The target, a TetR family transcriptional regulator from Actinomycetes: MSAVGMAEIVEKAGCGKNAAYRLFPSKSSLVAAYLSEFGARREAQTASAIEGLRDDPAAALHAYVAEVVSQARQPRFVGCAIRNYLREARAKDDEPVRIARSWLTDSREALRALVAQLDVKDPDLLADQIWLVVEGVYAGGPADAALTLTHRLLDDAG

The starting design, an 84-residue minibinder: MSSLDEELAEGLLLFLLREVAKKLEEARKKGGGKPSEEIKEVIAEFLAALYKVRGRDPRPEELEEKLEKFDIEQLAEILREVAE

The two are predicted to dock like this:
Amino acid sequence: MSAVGMAEIVEKAGCGKNAAYRLFPSKSSLVAAYLSEFGARREAQTASAIEGLRDDPAAALHAYVAEVVSQARQPRFVGCAIRNYLREARAKDDEPVRIARSWLTDSREALRALVAQLDVKDPDLLADQIWLVVEGVYAGGPADAALTLTHRLLDDAG
Amino acid sequence: MSSLDEELAEGLLLFLLREVAKKLEEARKKGGGKPSEEIKEVIAEFLAALYKVRGRDPRPEELEEKLEKFDIEQLAEILREVAE
């Protein structure tokens, strides 16, 4: 399996580097803007998926995972741009890396907050378990099993 | 370019077209009119690259000529449709 970093993809796309740089002063700023927009689109899709379920956190968690599974079912699914970027970027401390890490931290905290609304013995463990399910789907694991496992995790915790 | 590289490049190009569409919408709100030559050149280059990733190879000049007839509002709508 070949992995290609975002910086390399900008170069390989041959998309008219001059045109891209008329919009963005550097490759770093282009990547930062792309990851920010990707994150915002993901947040909107998550919010839409759980809309109307705020009074039923278990249903909201199911819907959250179901939305992730629906992405994985797309014919050309290649994972999450933010997760993929961090896998390739190494330990650089530049703006795109900071944006990607902050987005994942906020996303994990949002999941923890949703799980915390459940009256379960160990909400931190349950949140970590559901997060691992989501990570597995984005890494190319069997997406259909993710819904079944999430249902079981929620049942067992309750 | 591999199939994975093509899909990631397509995602980036669609993002770039959405960014141009946002700039066109801002220009429409400020009074609209005809798009600048610079913005038409940018649109043509991103579309040519997108089509190339999708298996076609139009020249940017050819696309720019086709864009000449559109005002700012029409271009913004075209880009929103293409980028969705």

Binder helix 1 lies across a largely hydrophobic surface formed by target I9, V10, L23, F24, Y34 and V78, bordered by the charged K12, E37, R41 and R76. Helix 2 meets target C15, A19, A20, R22 and L23. All structures and binding effects here are computed, not measured.

Mutations are always in the binder. Each mutant is made from and compared with the current lead, initially the starting design.

What do E6Y, R18E and A49L do to binding? E6 grazes target R76, R18 forms a salt bridge with target E37 beside R41, and A49 rests on target C15.

Result: They are predicted to impair it severely. No reliable bound arrangement emerges. Glutamate may repel target E37, and leucine may crowd the space alanine fits.

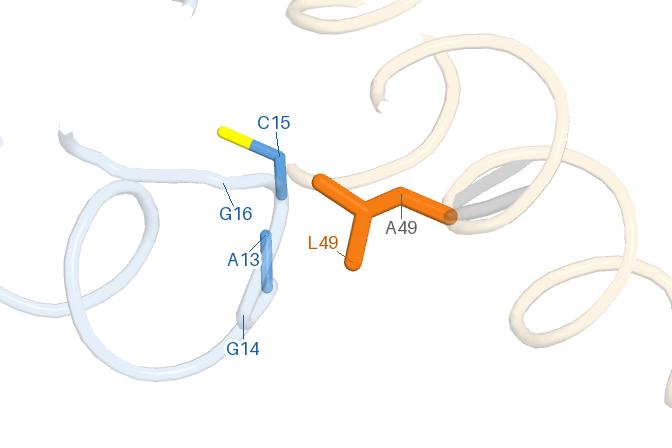
A49L, overlaid on the earlier pose near target A13, C15 and G16, with the old side chain gray, the new orange and the target blue. In every panel, a dashed line is a polar contact in that particular model; the description keeps to bonds found in a majority of the models.

Do G11S and F15L improve affinity? G11 lightly touches target Y34, while F15 sits among target F24, A33, Y34 and E37.

Result: No, predicted affinity drops sharply. The binder cannot be placed with confidence. Leucine may underfill the ring's pocket, or serine may crowd target Y34.

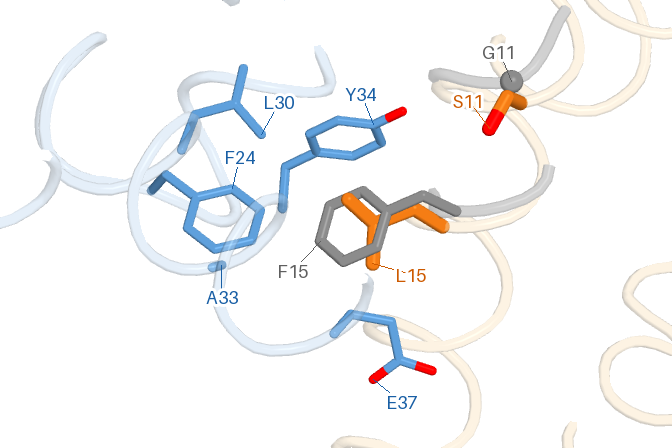
F15L and G11S beside target F24, A33, Y34 and E37.

Is binding enhanced by S3G, R18N and E84I? S3 and E84 skim target R76 and R41, respectively, and R18 pairs with target E37.

Result: No, modelled binding is diminished. The binder's placement is uncertain, but short, neutral asparagine cannot replace arginine's salt bridge, which may contribute.

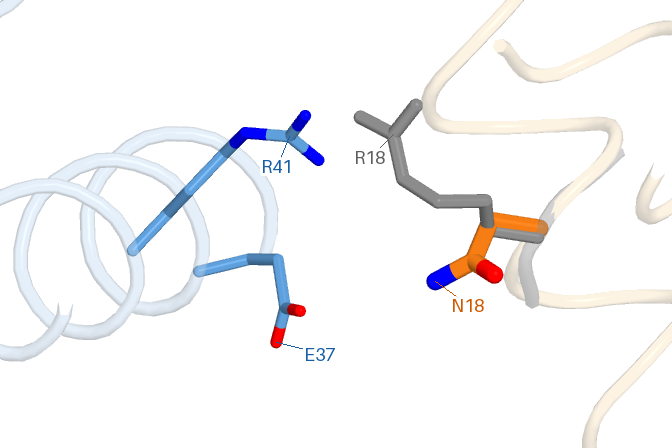
R18N beside target E37 and R41.

How do L8G, F15E and F46V affect binding? L8 contacts target I9 and V78, F15 lies between target F24 and Y34, and F46 covers target A19, A20 and L23.

Result: They greatly impair predicted binding. No dependable complex appears, plausibly because both helices lose hydrophobic bulk while a charge enters a mostly nonpolar pocket.

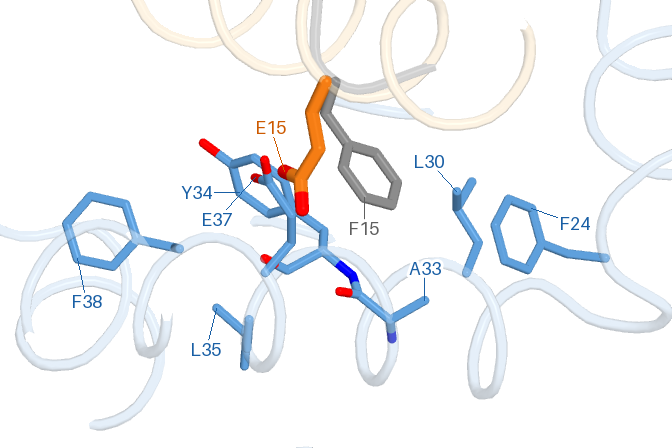
F15E, overlaid on the earlier pose near target F24, Y34 and E37.

Does affinity rise with L4K and E7Y? Both original residues touch target V78, and E7 also forms a salt bridge with target R76.

Result: Yes, predicted affinity improves, and this mutant becomes the current lead. K4 still touches target V78, and Y7 lies against target R76 and V78, though binder L16 leaves target F24. Tyrosine's broad face may more than repay the lost salt bridge, but neither mutation is tested alone.

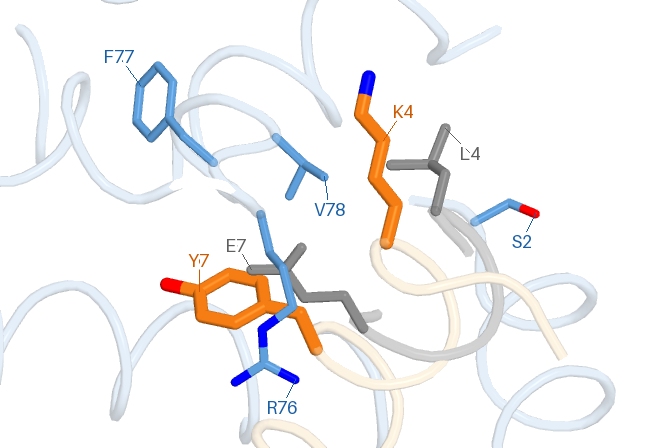
E7Y and L4K beside target R76, F77 and V78.

Is binding strengthened by D5E, G11N and V42I? In the current lead, D5 touches target I9, G11 has no steady partner, and V42 meets target R22.

Result: Yes, computed binding is enhanced, and all three carry forward. I42 reaches target L23 as well as R22, and binder E38 gains a salt bridge with that arginine. E5 and N11 only brush target I9 and Y34, respectively, so isoleucine's extra carbon is a plausible contributor.

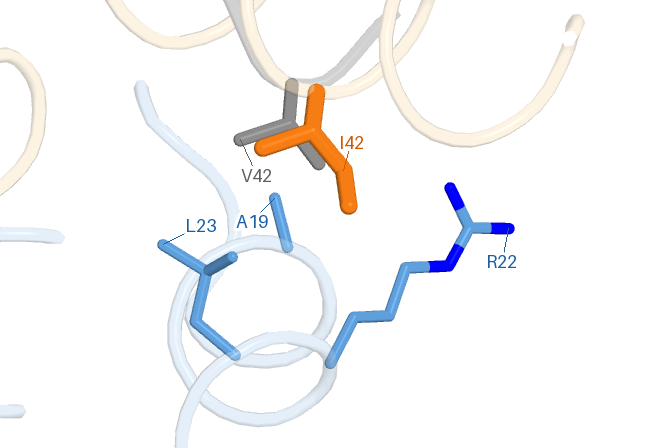
V42I beside target A19, R22 and L23.

What happens to binding with M1E, K4W and I39L? Binder M1 rests on target K12, K4 meets target V78, and I39 grazes target L23.

Result: Predicted binding is impaired. W4 keeps the same partner, while E1 and L39 have no stable contact. These losses may outweigh the new packing of binder A9 and L13 against target A13.

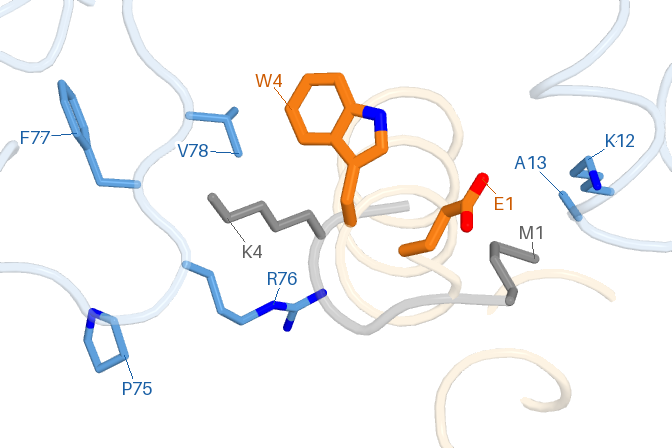
K4W and M1E beside target K12, A13 and V78.

Do K23R and E26K improve affinity? K23 leans on target L23, and E26 has no lasting contact.

Result: Yes, modelled affinity improves, making this the current lead. R23 keeps the packing and adds a hydrogen bond to the backbone of target L23, while K26 stays free. Arginine's longer reach and extra donors probably help, although the altered overall charge could also matter.

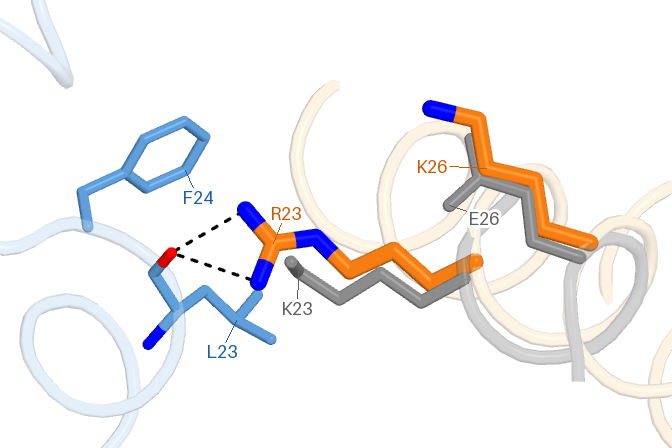
K23R and E26K with target L23 and F24.

Is binding enhanced by L12I and E19V? L12 contacts target M6, V10 and Y34, and E19 lies against target F24.

Result: No, it is predicted to be essentially unaltered, and neither is kept. I12 adds target M1 and I9, and V19 retains target F24. Binder A49 gains target A13 as E45 loses target A19, so the changes may cancel.

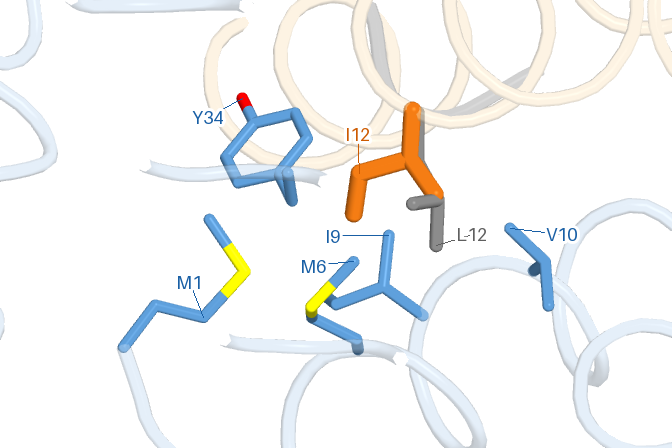
L12I among target M1, M6, I9, V10 and Y34.

What does L12I do when paired with E38D? L12 sits against target M6, V10 and Y34, while E38 forms a salt bridge with target R22.

Result: The pair leaves computed binding about unchanged, and the current lead stands. I12 adds target I9, but the shorter D38 loses target R22, and helix 2 sheds contacts with target A19, A20 and L23. New packing on target V10 and A13 may help compensate.

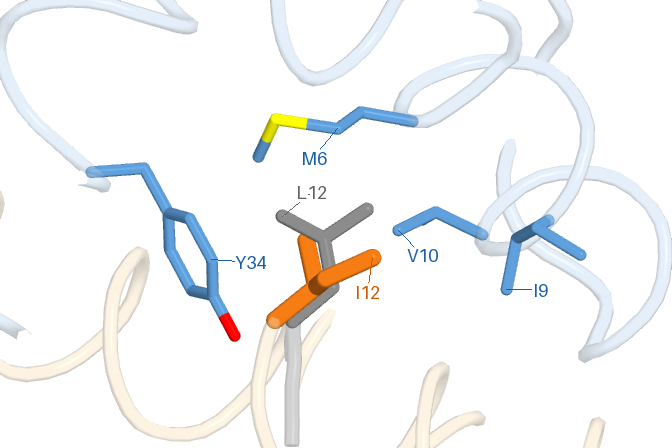
L12I among target M6, I9, V10 and Y34.

Does affinity improve with E10D, L12I and L14S? E10 pairs with target R76, L12 meets target M6, V10 and Y34, and L14 has no steady partner.

Result: Yes, predicted affinity improves, and all three join the current lead. I12 adds target M1 and I9, D10 loses the salt bridge, and S14 remains free. Binder E45 shifts from target A19 to C15 and hydrogen-bonds to the backbone of target G16. Since the earlier L12I mutants bring no gain, this shift may matter, but the contacts do not single out a mutation.

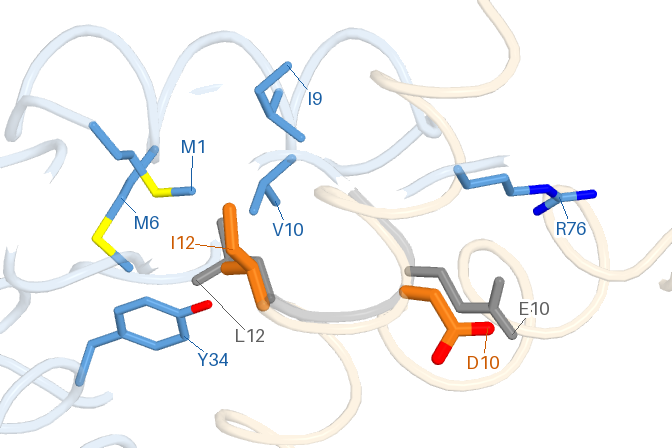
L12I and E10D with target M1, M6, I9, V10, Y34 and R76.

Is binding enhanced by L8I, R28A and K29E? L8 touches target M1 and I9, while the other two make no lasting contact.

Result: No, modelled binding is essentially unaltered, and none is kept. I8 adds target V78, perhaps offset by binder L16 leaving target F24 and E38 losing its bridge to target R22.

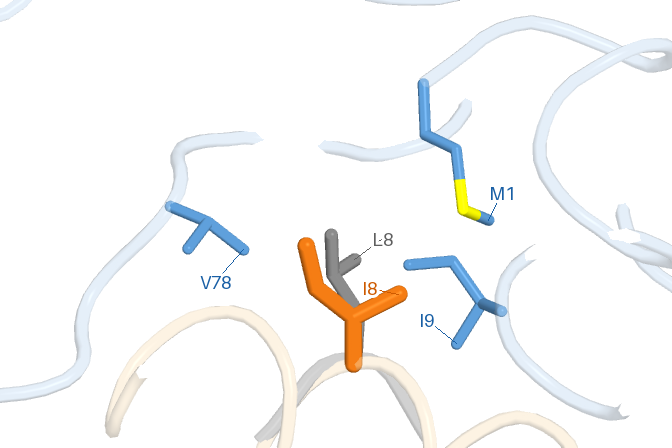
L8I beside target M1, I9 and V78.

What do E5R, F15L and E84Q do to binding? E5 forms a salt bridge with target K12, F15 contacts target F24, A33, Y34 and E37, and E84 skims target R41.

Result: They are predicted to impair it greatly. R5 loses the bridge, L15 no longer reaches target F24, and Q84 stays peripheral. Both a positive charge near lysine and an underfilled pocket could be responsible.

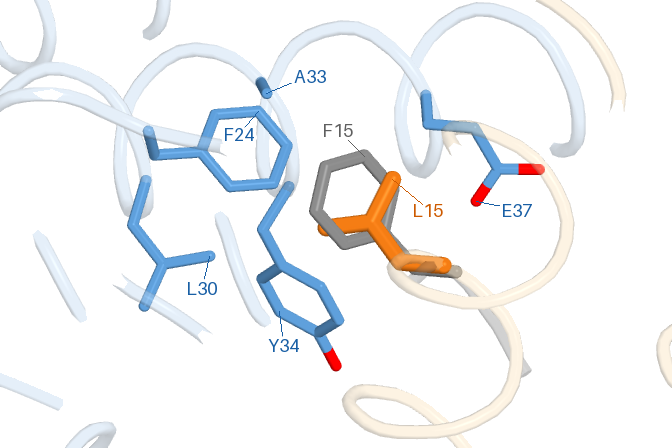
F15L beside target F24, A33, Y34 and E37.

Do K4M, L16P and E45D raise affinity? K4 meets target V78, L16 rests on target A20 and F24, and E45 engages target C15 and G16.

Result: No, computed affinity falls steeply. There is no trustworthy bound model. Proline likely disrupts helix 1, and aspartate may be too short to reach the target backbone.

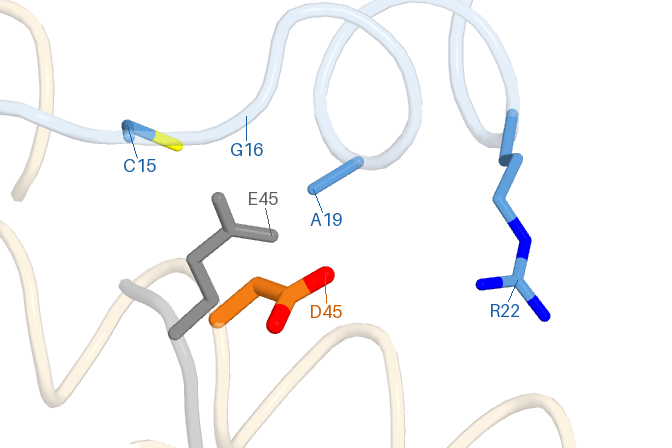
E45D beside target C15, G16, A19 and R22.

Is binding enhanced by E5G, F15D and K52F? E5 pairs with target K12, F15 sits between target F24 and Y34, and K52 brushes target A13.

Result: No, predicted binding is much diminished. The binder finds no convincing position. Aspartate would replace a buried ring with a charge near target E37, while glycine removes a salt bridge and may loosen the helix.

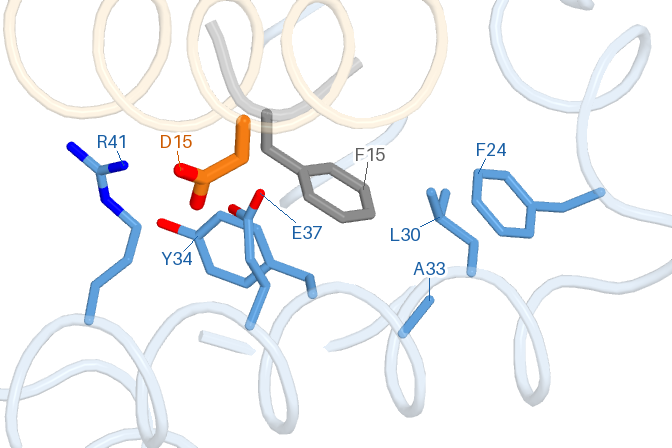
F15D, overlaid on the earlier pose near target F24, Y34, E37 and R41.

The best design overall carries L4K, D5E, E7Y, E10D, G11N, L12I, L14S, K23R, E26K and V42I. Its interface is modelled with confidence, and it is predicted to bind far better than the start.

Its sequence: MSSKEEYLADNILSFLLREVAKRLEKARKKGGGKPSEEIKEIIAEFLAALYKVRGRDPRPEELEEKLEKFDIEQLAEILREVAE

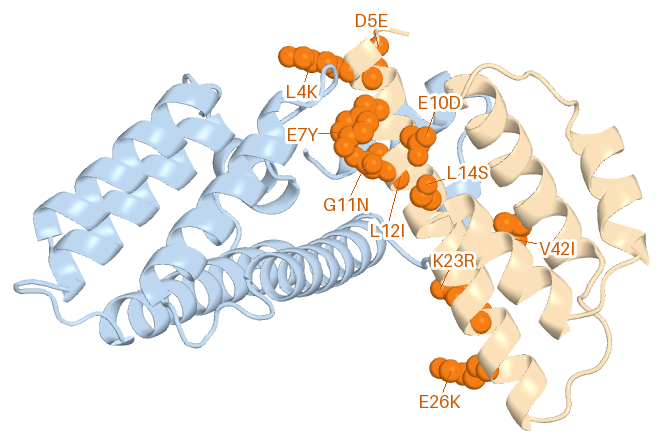
The final complex, with the target pale blue, the binder pale orange and the changed side chains as orange spheres.

The predictions favor a hydrophobic face on helix 1: leucine or isoleucine at 8 and 12 around target I9, phenylalanine at 15 between target F24 and Y34, and leucine at 16. On helix 2, they favor I42 against target R22, F46 over target A19 and L23, and a small residue at 49.

Around this core, they favor Y7 against target R76 and V78, with complementary charges elsewhere: E5 for target K12, R18 for target E37, and E38 and E41 for target R22. The long polar side chains of binder R23 and E45 reach the target backbone.

Because mutations come in groups, these individual preferences are inferences. The most consistent warning is against replacing binder F15 with leucine or an acid, as every such mutant is predicted to bind far worse. The predictions also caution against proline within helix 1, shrinking the hydrophobic core, and giving up the matched charges at binder positions 5 and 18.